Q: A tyrosine on one of the target's loops marks this site, which also spans several strands and part of a helix. The target is a dinitrogenase iron-molybdenum cofactor biosynthesis domain-containing protein from Bacteroidales, and the binder is a nanobody, numbered sequentially along its chain.

The target sequence is: MDNKKEYNAFRVAAASTDGGYTVDTHFGRASEFYIYQFFEGEWVYVEKRTVPPVCQNGSHSRESMEKTVECFSDCQYVTASRIGAGANALLAEKGIVAMALPGELLDALDKIYKYNEIQNLFK

The starting nanobody is: QLQLVESGGGLVQAGGSMRLSCAASGSVGHYRMGWHRQAPGKQRELVAAILGRRTTYDDSVKGRFTISRDNTKNTVYLQMNSLKVEDTAVYYCARLDLVDNEPVYYWGQGTQVTVSS

Predicted starting complex, target first:
Amino acid sequence: MDNKKEYNAFRVAAASTDGGYTVDTHFGRASEFYIYQFFEGEWVYVEKRTVPPVCQNGSHSRESMEKTVECFSDCQYVTASRIGAGANALLAEKGIVAMALPGELLDALDKIYKYNEIQNLFK
Amino acid sequence: QLQLVESGGGLVQAGGSMRLSCAASGSVGHYRMGWHRQAPGKQRELVAAILGRRTTYDDSVKGRFTISRDNTKNTVYLQMNSLKVEDTAVYYCARLDLVDNEPVYYWGQGTQVTVSS
């Protein structure tokens, strides 16, 4: 019997420009995120989520970053190929772990799963 | 509502080949798609699954069966080679979804595969 279902179920948002196969874009410039939820040993696709880009022409404001971060309020993890220190800090304030994991999207998800398993050992 | 329709089953001699198709009324590209089978008197069991570029196979079919998909046609395939009498079963296509924060399999109605000696 699994008595840890609430904390064993977690959601990841992954930035991708190739239809959700590769984590290939900077968090601040990303507009499409592929949302997956881990549940009982399987990754379950939730949706493609479109968010306003934080950076335009290489610049951003705290207000624009906060709006984008709010789009991930249901997620425990966010991954992109790169994540700036400011974005990382705002995600952390919301309890969201940001990880820079370029490459195959499912490989990034598995790395996040392993990280999550380690965190569960200390609860 | 998602519909999954299997086709391509039938009677085949042992050692033969068969290709099953699963036409989906919705996307297959991001979802975990699977082929499961149920022989008489047995529980339904996973045969093959695909998620992204990753594939998984039951040990009894490795090297003989290949799962694939065509995202533009919303179709999943199972190529079955070197068929054995033990492969006789109803084969079901499945898509794993999240409904009300719970994982739910959507199933097709199944297609019969009968392998004769």
């Amino acid at each position: 019997m699994d008595n840890k279902k609430e904390y064993n179920a977690f959601r990841v948002a992954a930035a991708s420009t190739d239809g959700g196969y590769t984590v290939d874009t900077h968090f601040g410039r990303a507009s499409e995120f592929y949302i997956y939820q881990f549940f009982e040993g399987e990754w379950v696709y939730v949706e493609k989520r479109t968010v306003p880009p934080v950076c335009q022409n290489g610049s951003h404001s705290r207000e624009s970053m906060e709006k984008t971060v709010e789009c991930f309020s249901d997620c425990q993890y966010v991954t992109a190929s790169r994540i700036g220190a400011g974005a990382n800090a705002l995600l952390a304030e919301k309890g969201i772990v940001a990880m820079a994991l370029p490459g195959e999207l499912l490989d990034a998800l598995d790395k996040i799963y392993k990280y999550n398993e380690i965190q569960n050992l200390f609860k | 509502q998602l519909q999954l329709v299997e086709s391509g089953g039938g009677l085949v001699q042992a050692g033969g080949s068969m290709r099953l198709s699963c036409a989906a009324s919705g996307s297959v590209g991001h979802y975990r798609m699977g082929w499961h089978r149920q022989a008489p008197g047995k529980q339904r069991e996973l045969v093959a699954a695909i998620l992204g570029r990753r594939t998984t196979y039951d040990d009894s079919v490795k090297g003989r069966f290949t799962i694939s998909r065509d995202n533009t046609k919303n179709t999943v395939y199972l190529q079955m080679n070197s068929l054995k009498v033990e492969d006789t079963a109803v084969y079901y296509c499945a898509r794993l979804d999240l409904v009300d924060n719970e994982p739910v399999y959507y199933w097709g109605q199944g297609t019969q595969v009968t392998v004769s000696s």

How are its variants compared?

A: Each is ranked against the working design, the best one so far. All structures and shifts in binding come from computation, not experiment.

Q: The first step is N101→H in CDR3, where the asparagine grazes target R11 and Q37. What happens?

A: The ranking hardly moves, and N101 stays. Histidine only brushes target F39, apparently trading one marginal contact for another.

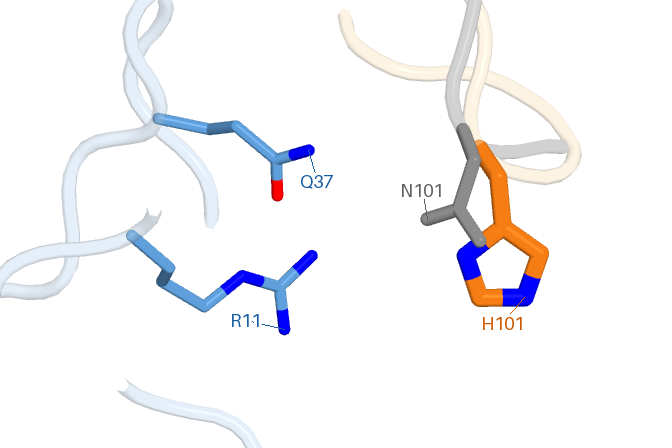
N101→H beside target R11 and Q37, with the old side chain gray, the new one orange and target residues blue. In every panel, a dashed line is a polar contact in that particular model; a bond that most other predictions lack is treated as absent in the text.

Q: Also in CDR3, L96 rests against target E42 and V44, and L98 against target Q37 and V44. What about L96→V/L98→H?

A: Predicted affinity decreases sharply, and the nanobody cannot be placed reliably on the target. The leucines probably form a nonpolar cover over target V44, though this step cannot divide the blame between the edits.

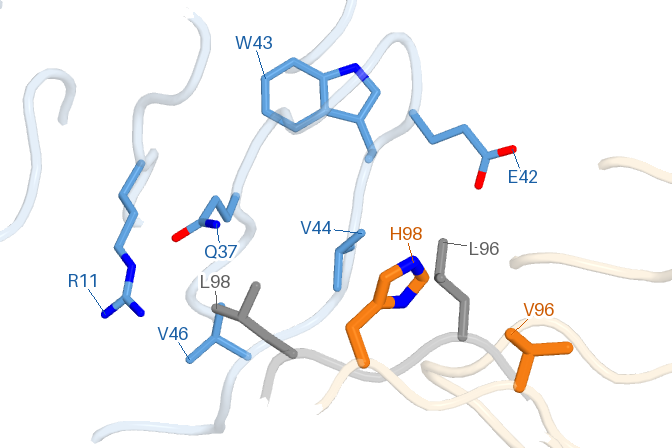
L96→V/L98→H with target R11, Q37, E42, W43, V44 and V46.

Q: L51 in CDR2 leans on target L106, and P103 in CDR3 on target F39. How does L51→Y/P103→W fare?

A: It ranks lower. Y51 keeps target L106 and adds target W43, hydrogen bonding to its backbone. W103 spreads over target F39, E40, E42 and V44, with a hydrogen bond to E40. However, binder H30, R32 and R53 lose contacts, so fitting one or both larger rings may disturb the rest of the interface.

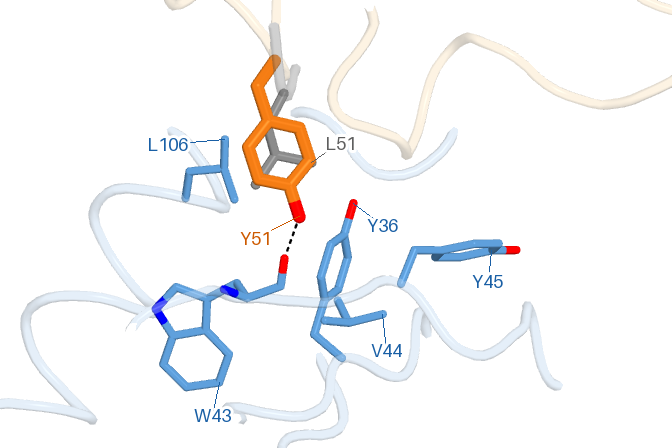
L51→Y among target Y36, W43, V44, Y45 and L106.

Q: Y105 in CDR3 has no lasting contact with the target. What does Y105→D do?

A: It is expected to hurt badly, and no dependable bound arrangement emerges. Target contacts do not explain this. The ring may support the shape of CDR3, which a small, charged aspartate would do poorly.

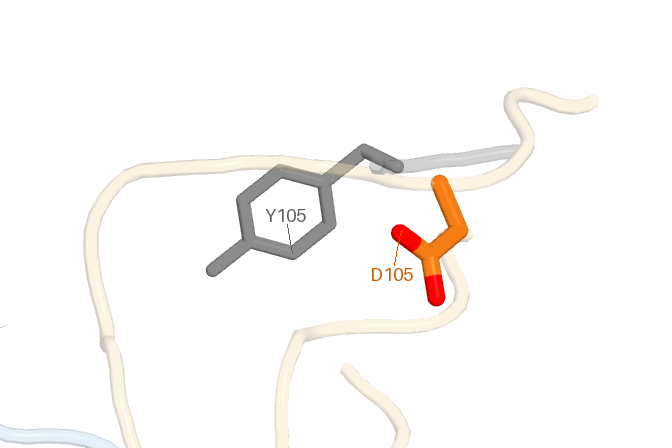
Y105→D laid onto the earlier design's pose, with no target residue near enough to draw.

Q: G29 in CDR1 just reaches that loop tyrosine, target Y21. And G29→V?

A: Predicted affinity increases, and V29 enters the working design. Valine still only skims target Y21, and framework N71 loses its hydrogen bond to that residue, so the contacts offer no clear reason. Replacing a flexible glycine may steady CDR1.

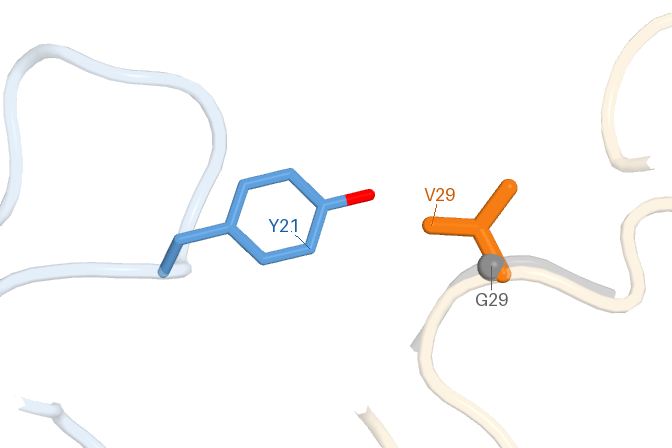
G29→V next to target Y21.

Q: L51→G removes the side chain lying against L106 on the target's helix. What follows?

A: The modelled interaction gets much weaker. Glycine scarcely reaches target L106, and binder H30 and R54 lose hydrogen bonds to target Y36 and L106 respectively, although binder N71 regains its bond. A gap in the nonpolar packing is the likely cause.

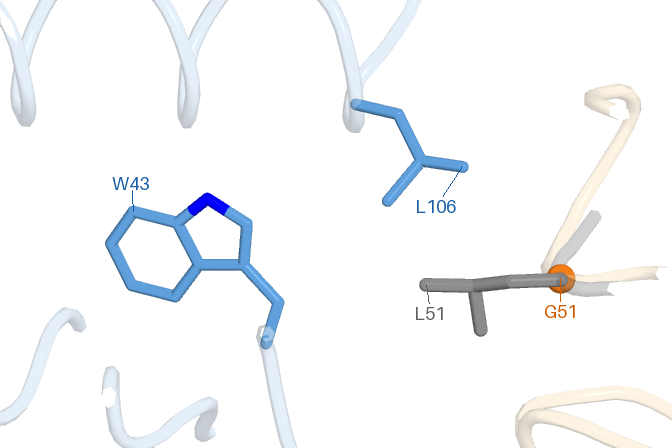
L51→G with target W43 and L106.

Q: R53 in CDR2 lies against target E104 and forms a salt bridge with it. How does R53→Y compare?

A: It ranks worse. Tyrosine settles against target Y21 and gives up the bridge. A rigid, neutral ring may suit this acidic edge less well than a flexible arginine.

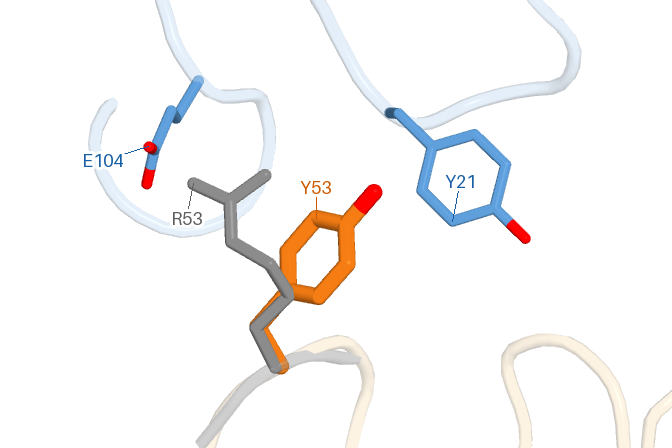
R53→Y near target Y21 and E104.

Q: E102→R reverses a charge in CDR3, where the glutamate holds no steady contact. Does it matter?

A: It is expected to help, and R102 joins V29 in the working design. Arginine finds no regular partner either. The benefit may be longer-range electrostatics, since this part of the target carries the acidic E40 and E42.

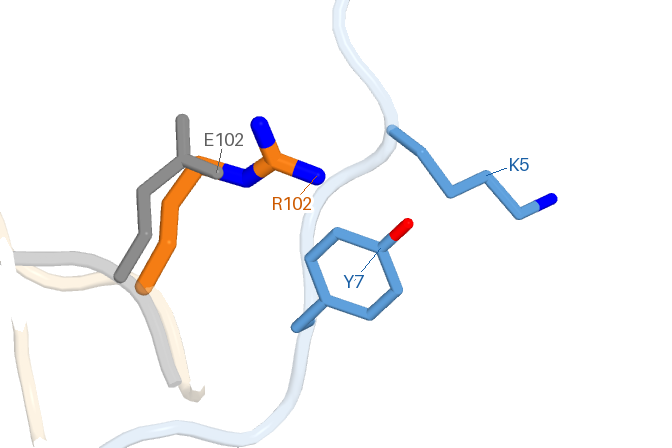
E102→R with target K5 and Y7.

Q: Y31 in CDR1 sits against target Y45. What comes of Y31→D?

A: Predicted affinity decreases steeply. Aspartate keeps only a glancing contact with target Y45. The likely cost is losing ring-against-ring packing while bringing a charge that prefers water up to an aromatic surface.

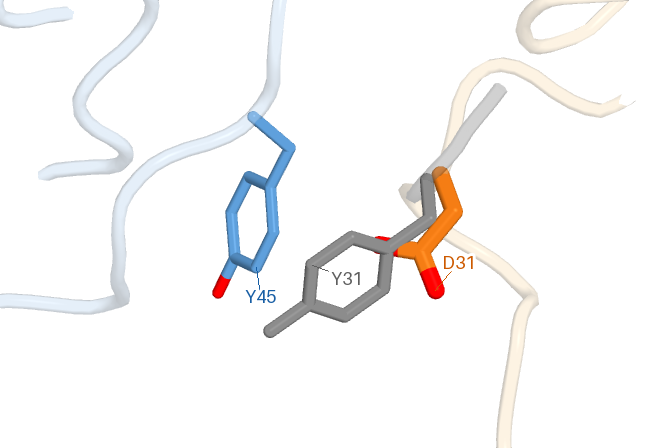
Y31→D beside target Y45.

Q: R32 in CDR1 presses on target E42 and pairs with its charge, while R53 bridges to target E104. What about R32→T/R53→Y?

A: The pair ranks lower. Both salt bridges go, T32 lightly touches target W43, and Y53 hydrogen bonds to target D107. Since R53→Y ranks lower alone too, the threonine's share is unclear.

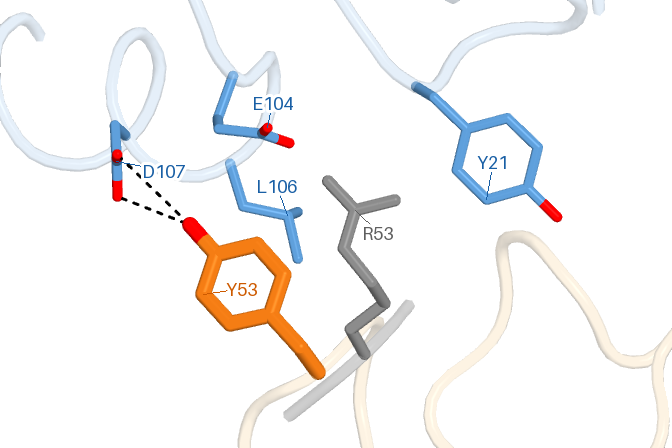
R53→Y with target Y21, E104, L106 and D107.

Q: L98→Y puts a ring where leucine meets target Q37 and V44. What is the result?

A: The modelled interaction gets weaker. Tyrosine keeps those partners and reaches target V46, and binder V29 closes on target Y21. But binder N101 loses a hydrogen bond to target R11 present in the working design, suggesting that the ring displaces nearby parts of CDR3.

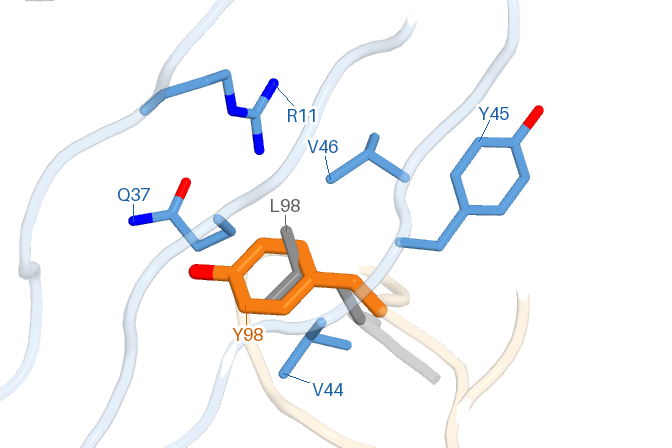
L98→Y among target R11, Q37, V44, Y45 and V46.

Q: And R53→G, which removes the side chain bridging to target E104?

A: Predicted affinity is essentially unchanged, and R53 stays. Glycine has no persistent contact, so the bridge seems dispensable here. The tyrosine's penalty may therefore come more from its shape than from the missing charge.

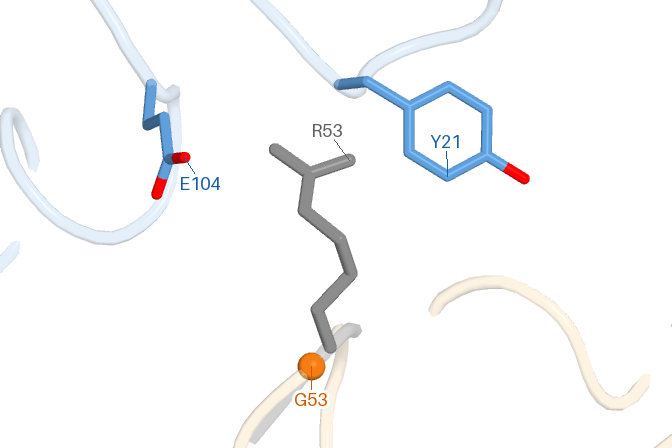
R53→G near target Y21 and E104.

Q: L96 currently rests on target V44. How does L96→W do?

A: It ranks far worse. Tryptophan still meets target V44, so the contacts alone do not account for the drop. Its broad ring is probably too bulky for a space that fits leucine.

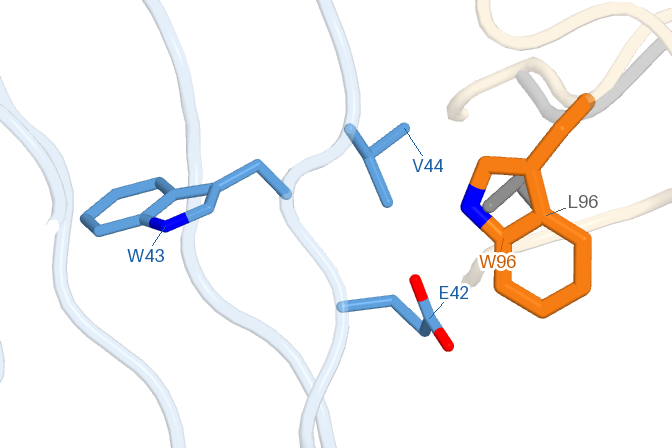
L96→W with target E42, W43 and V44.

Q: V29 makes only light contact with target Y21. What does V29→F bring?

A: The ranking stays about level, so V29 remains. Phenylalanine does lie against target Y21, but added contact there seems to count for little. That fits the idea that replacing glycine is what matters.

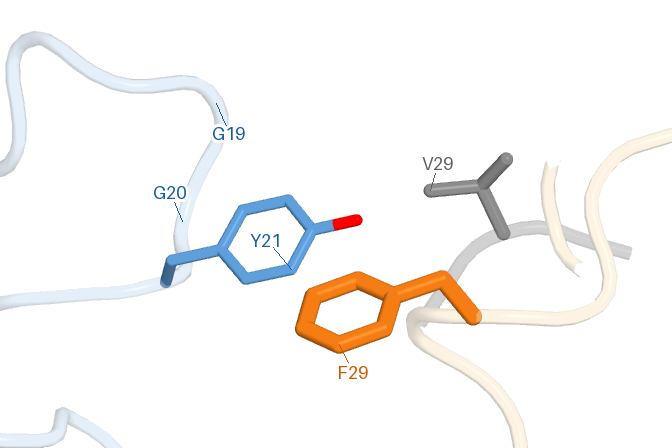
V29→F beside target G19, G20 and Y21.

Q: L51 still sits against target L106. What does L51→G do now that the binder carries R102?

A: It is again expected to hurt, though less severely. Glycine leaves target L106 almost untouched, which again suggests that this position needs nonpolar bulk.

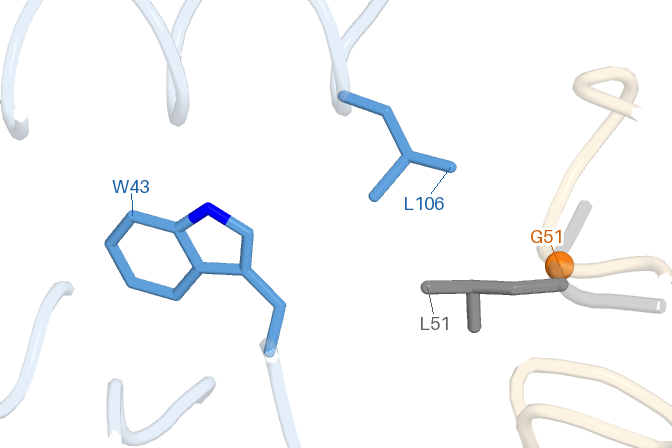
L51→G near target W43 and L106.

Q: H30 in CDR1 hydrogen bonds to the backbone of target G19 and contacts target G20, Y34 and Y45, while L51 meets target L106. What about H30→L/L51→F?

A: The modelled interaction gets stronger, and the working design takes both edits. L30 gives up the hydrogen bond, keeps the packing and adds target Y21. F51 reaches target Y36 and W43 as well as L106. Binder R53 gains a salt bridge to target D18 and framework R69 a hydrogen bond to target Y21, while binder R32 lets go of target E42. Nonpolar side chains plausibly suit this aromatic surface, but neither edit can be credited alone.

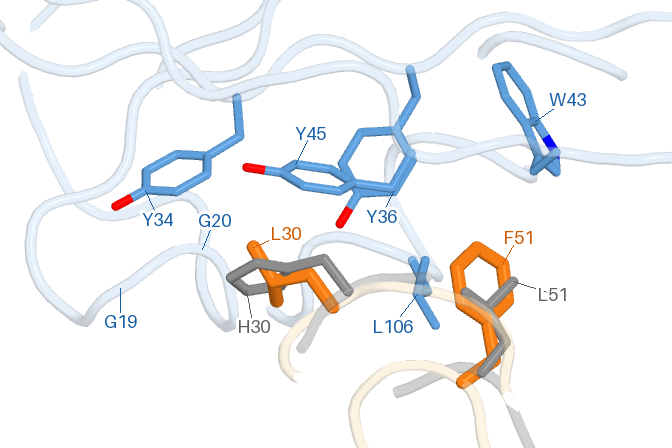
H30→L/L51→F with target G19, G20, Y34, Y36, W43, Y45 and L106.

Q: That leaves binder R32 without a regular partner. How does R32→N rank?

A: About the same, and R32 is kept. Asparagine also stays clear of the target, so this position seems to contribute little in the present design.

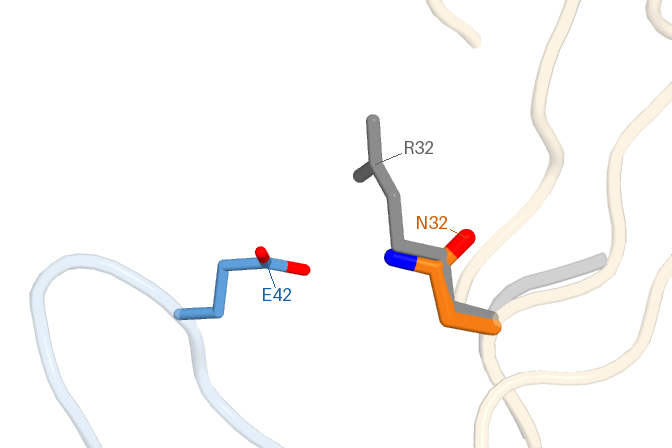
R32→N near target E42.

Q: R53 now bridges to target D18 and E104 and lies along target Y21. What happens with R53→V?

A: Predicted affinity decreases greatly. Valine merely grazes target E104, and binder L30 leaves target Y21 while gaining a backbone hydrogen bond to target Y36. Arginine may matter more with its added partners, or branched valine may strain a turn that tolerates glycine.

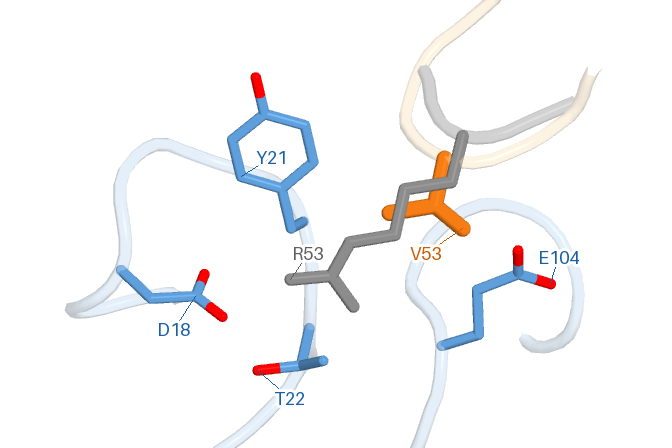
R53→V among target D18, Y21, T22 and E104.

Q: G52 in CDR2 is only just in reach of target Y21 and L106. And G52→L?

A: It ranks higher and is carried forward. Leucine nestles against target Y21, L105 and L106, probably filling nonpolar space that glycine leaves empty. Binder R102 gains a salt bridge to target E40, while binder R53 loses its bridge to target D18. Binder L30 trades contact with target G20 and Y21 for a backbone hydrogen bond to target Y36.

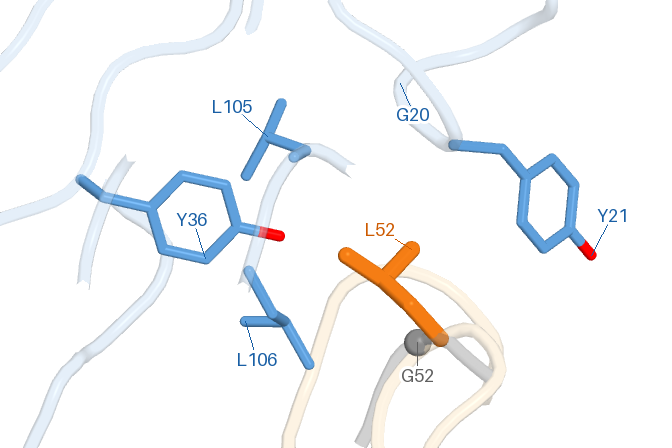
G52→L with target G20, Y21, Y36, L105 and L106.

Q: Which design ranks best overall?

A: The one carrying G29→V/H30→L/L51→F/G52→L/E102→R. It ranks far better than the start, and its interface is predicted with confidence.

Its sequence is: QLQLVESGGGLVQAGGSMRLSCAASGSVVLYRMGWHRQAPGKQRELVAAIFLRRTTYDDSVKGRFTISRDNTKNTVYLQMNSLKVEDTAVYYCARLDLVDNRPVYYWGQGTQVTVSS

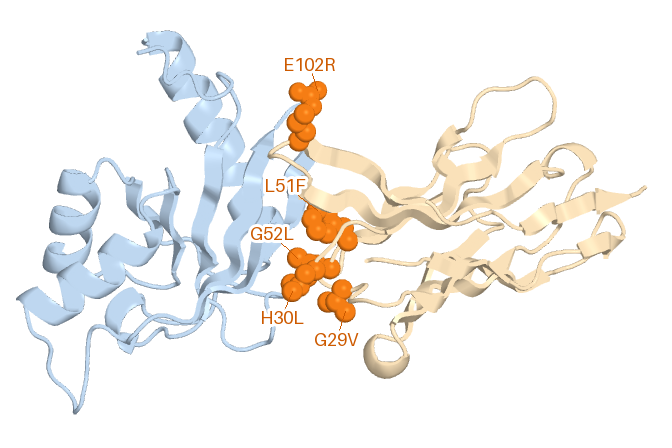
The whole final complex, with the target pale blue, the binder pale orange and side chains that differ from the start as orange spheres.

Q: What does this target want from a binder?

A: The predictions favor a nonpolar center with well-fitted side chains. In CDR2, F51 and L52 cover target Y21, Y36, W43, L105 and L106. In CDR1, L30 meets target Y34 and Y45, the Y31 ring also lies on target Y45, and valine or phenylalanine is preferred to glycine at 29. In CDR3, leucines at 96 and 98 suit target V44.

Around that center, they favor positive charge facing the target's acids: R53 by target E104, R102 by target E40, and R54, which no step varies, by target D107 and D110.

They disfavor glycine at binder position 51, large rings at 96 or 98, tyrosine or valine at 53, and aspartate in place of Y31 or Y105, even though Y105 lies off the interface. A larger side chain that touches more of the target does not necessarily rank higher, so each is best judged together with what its neighbors gain or lose.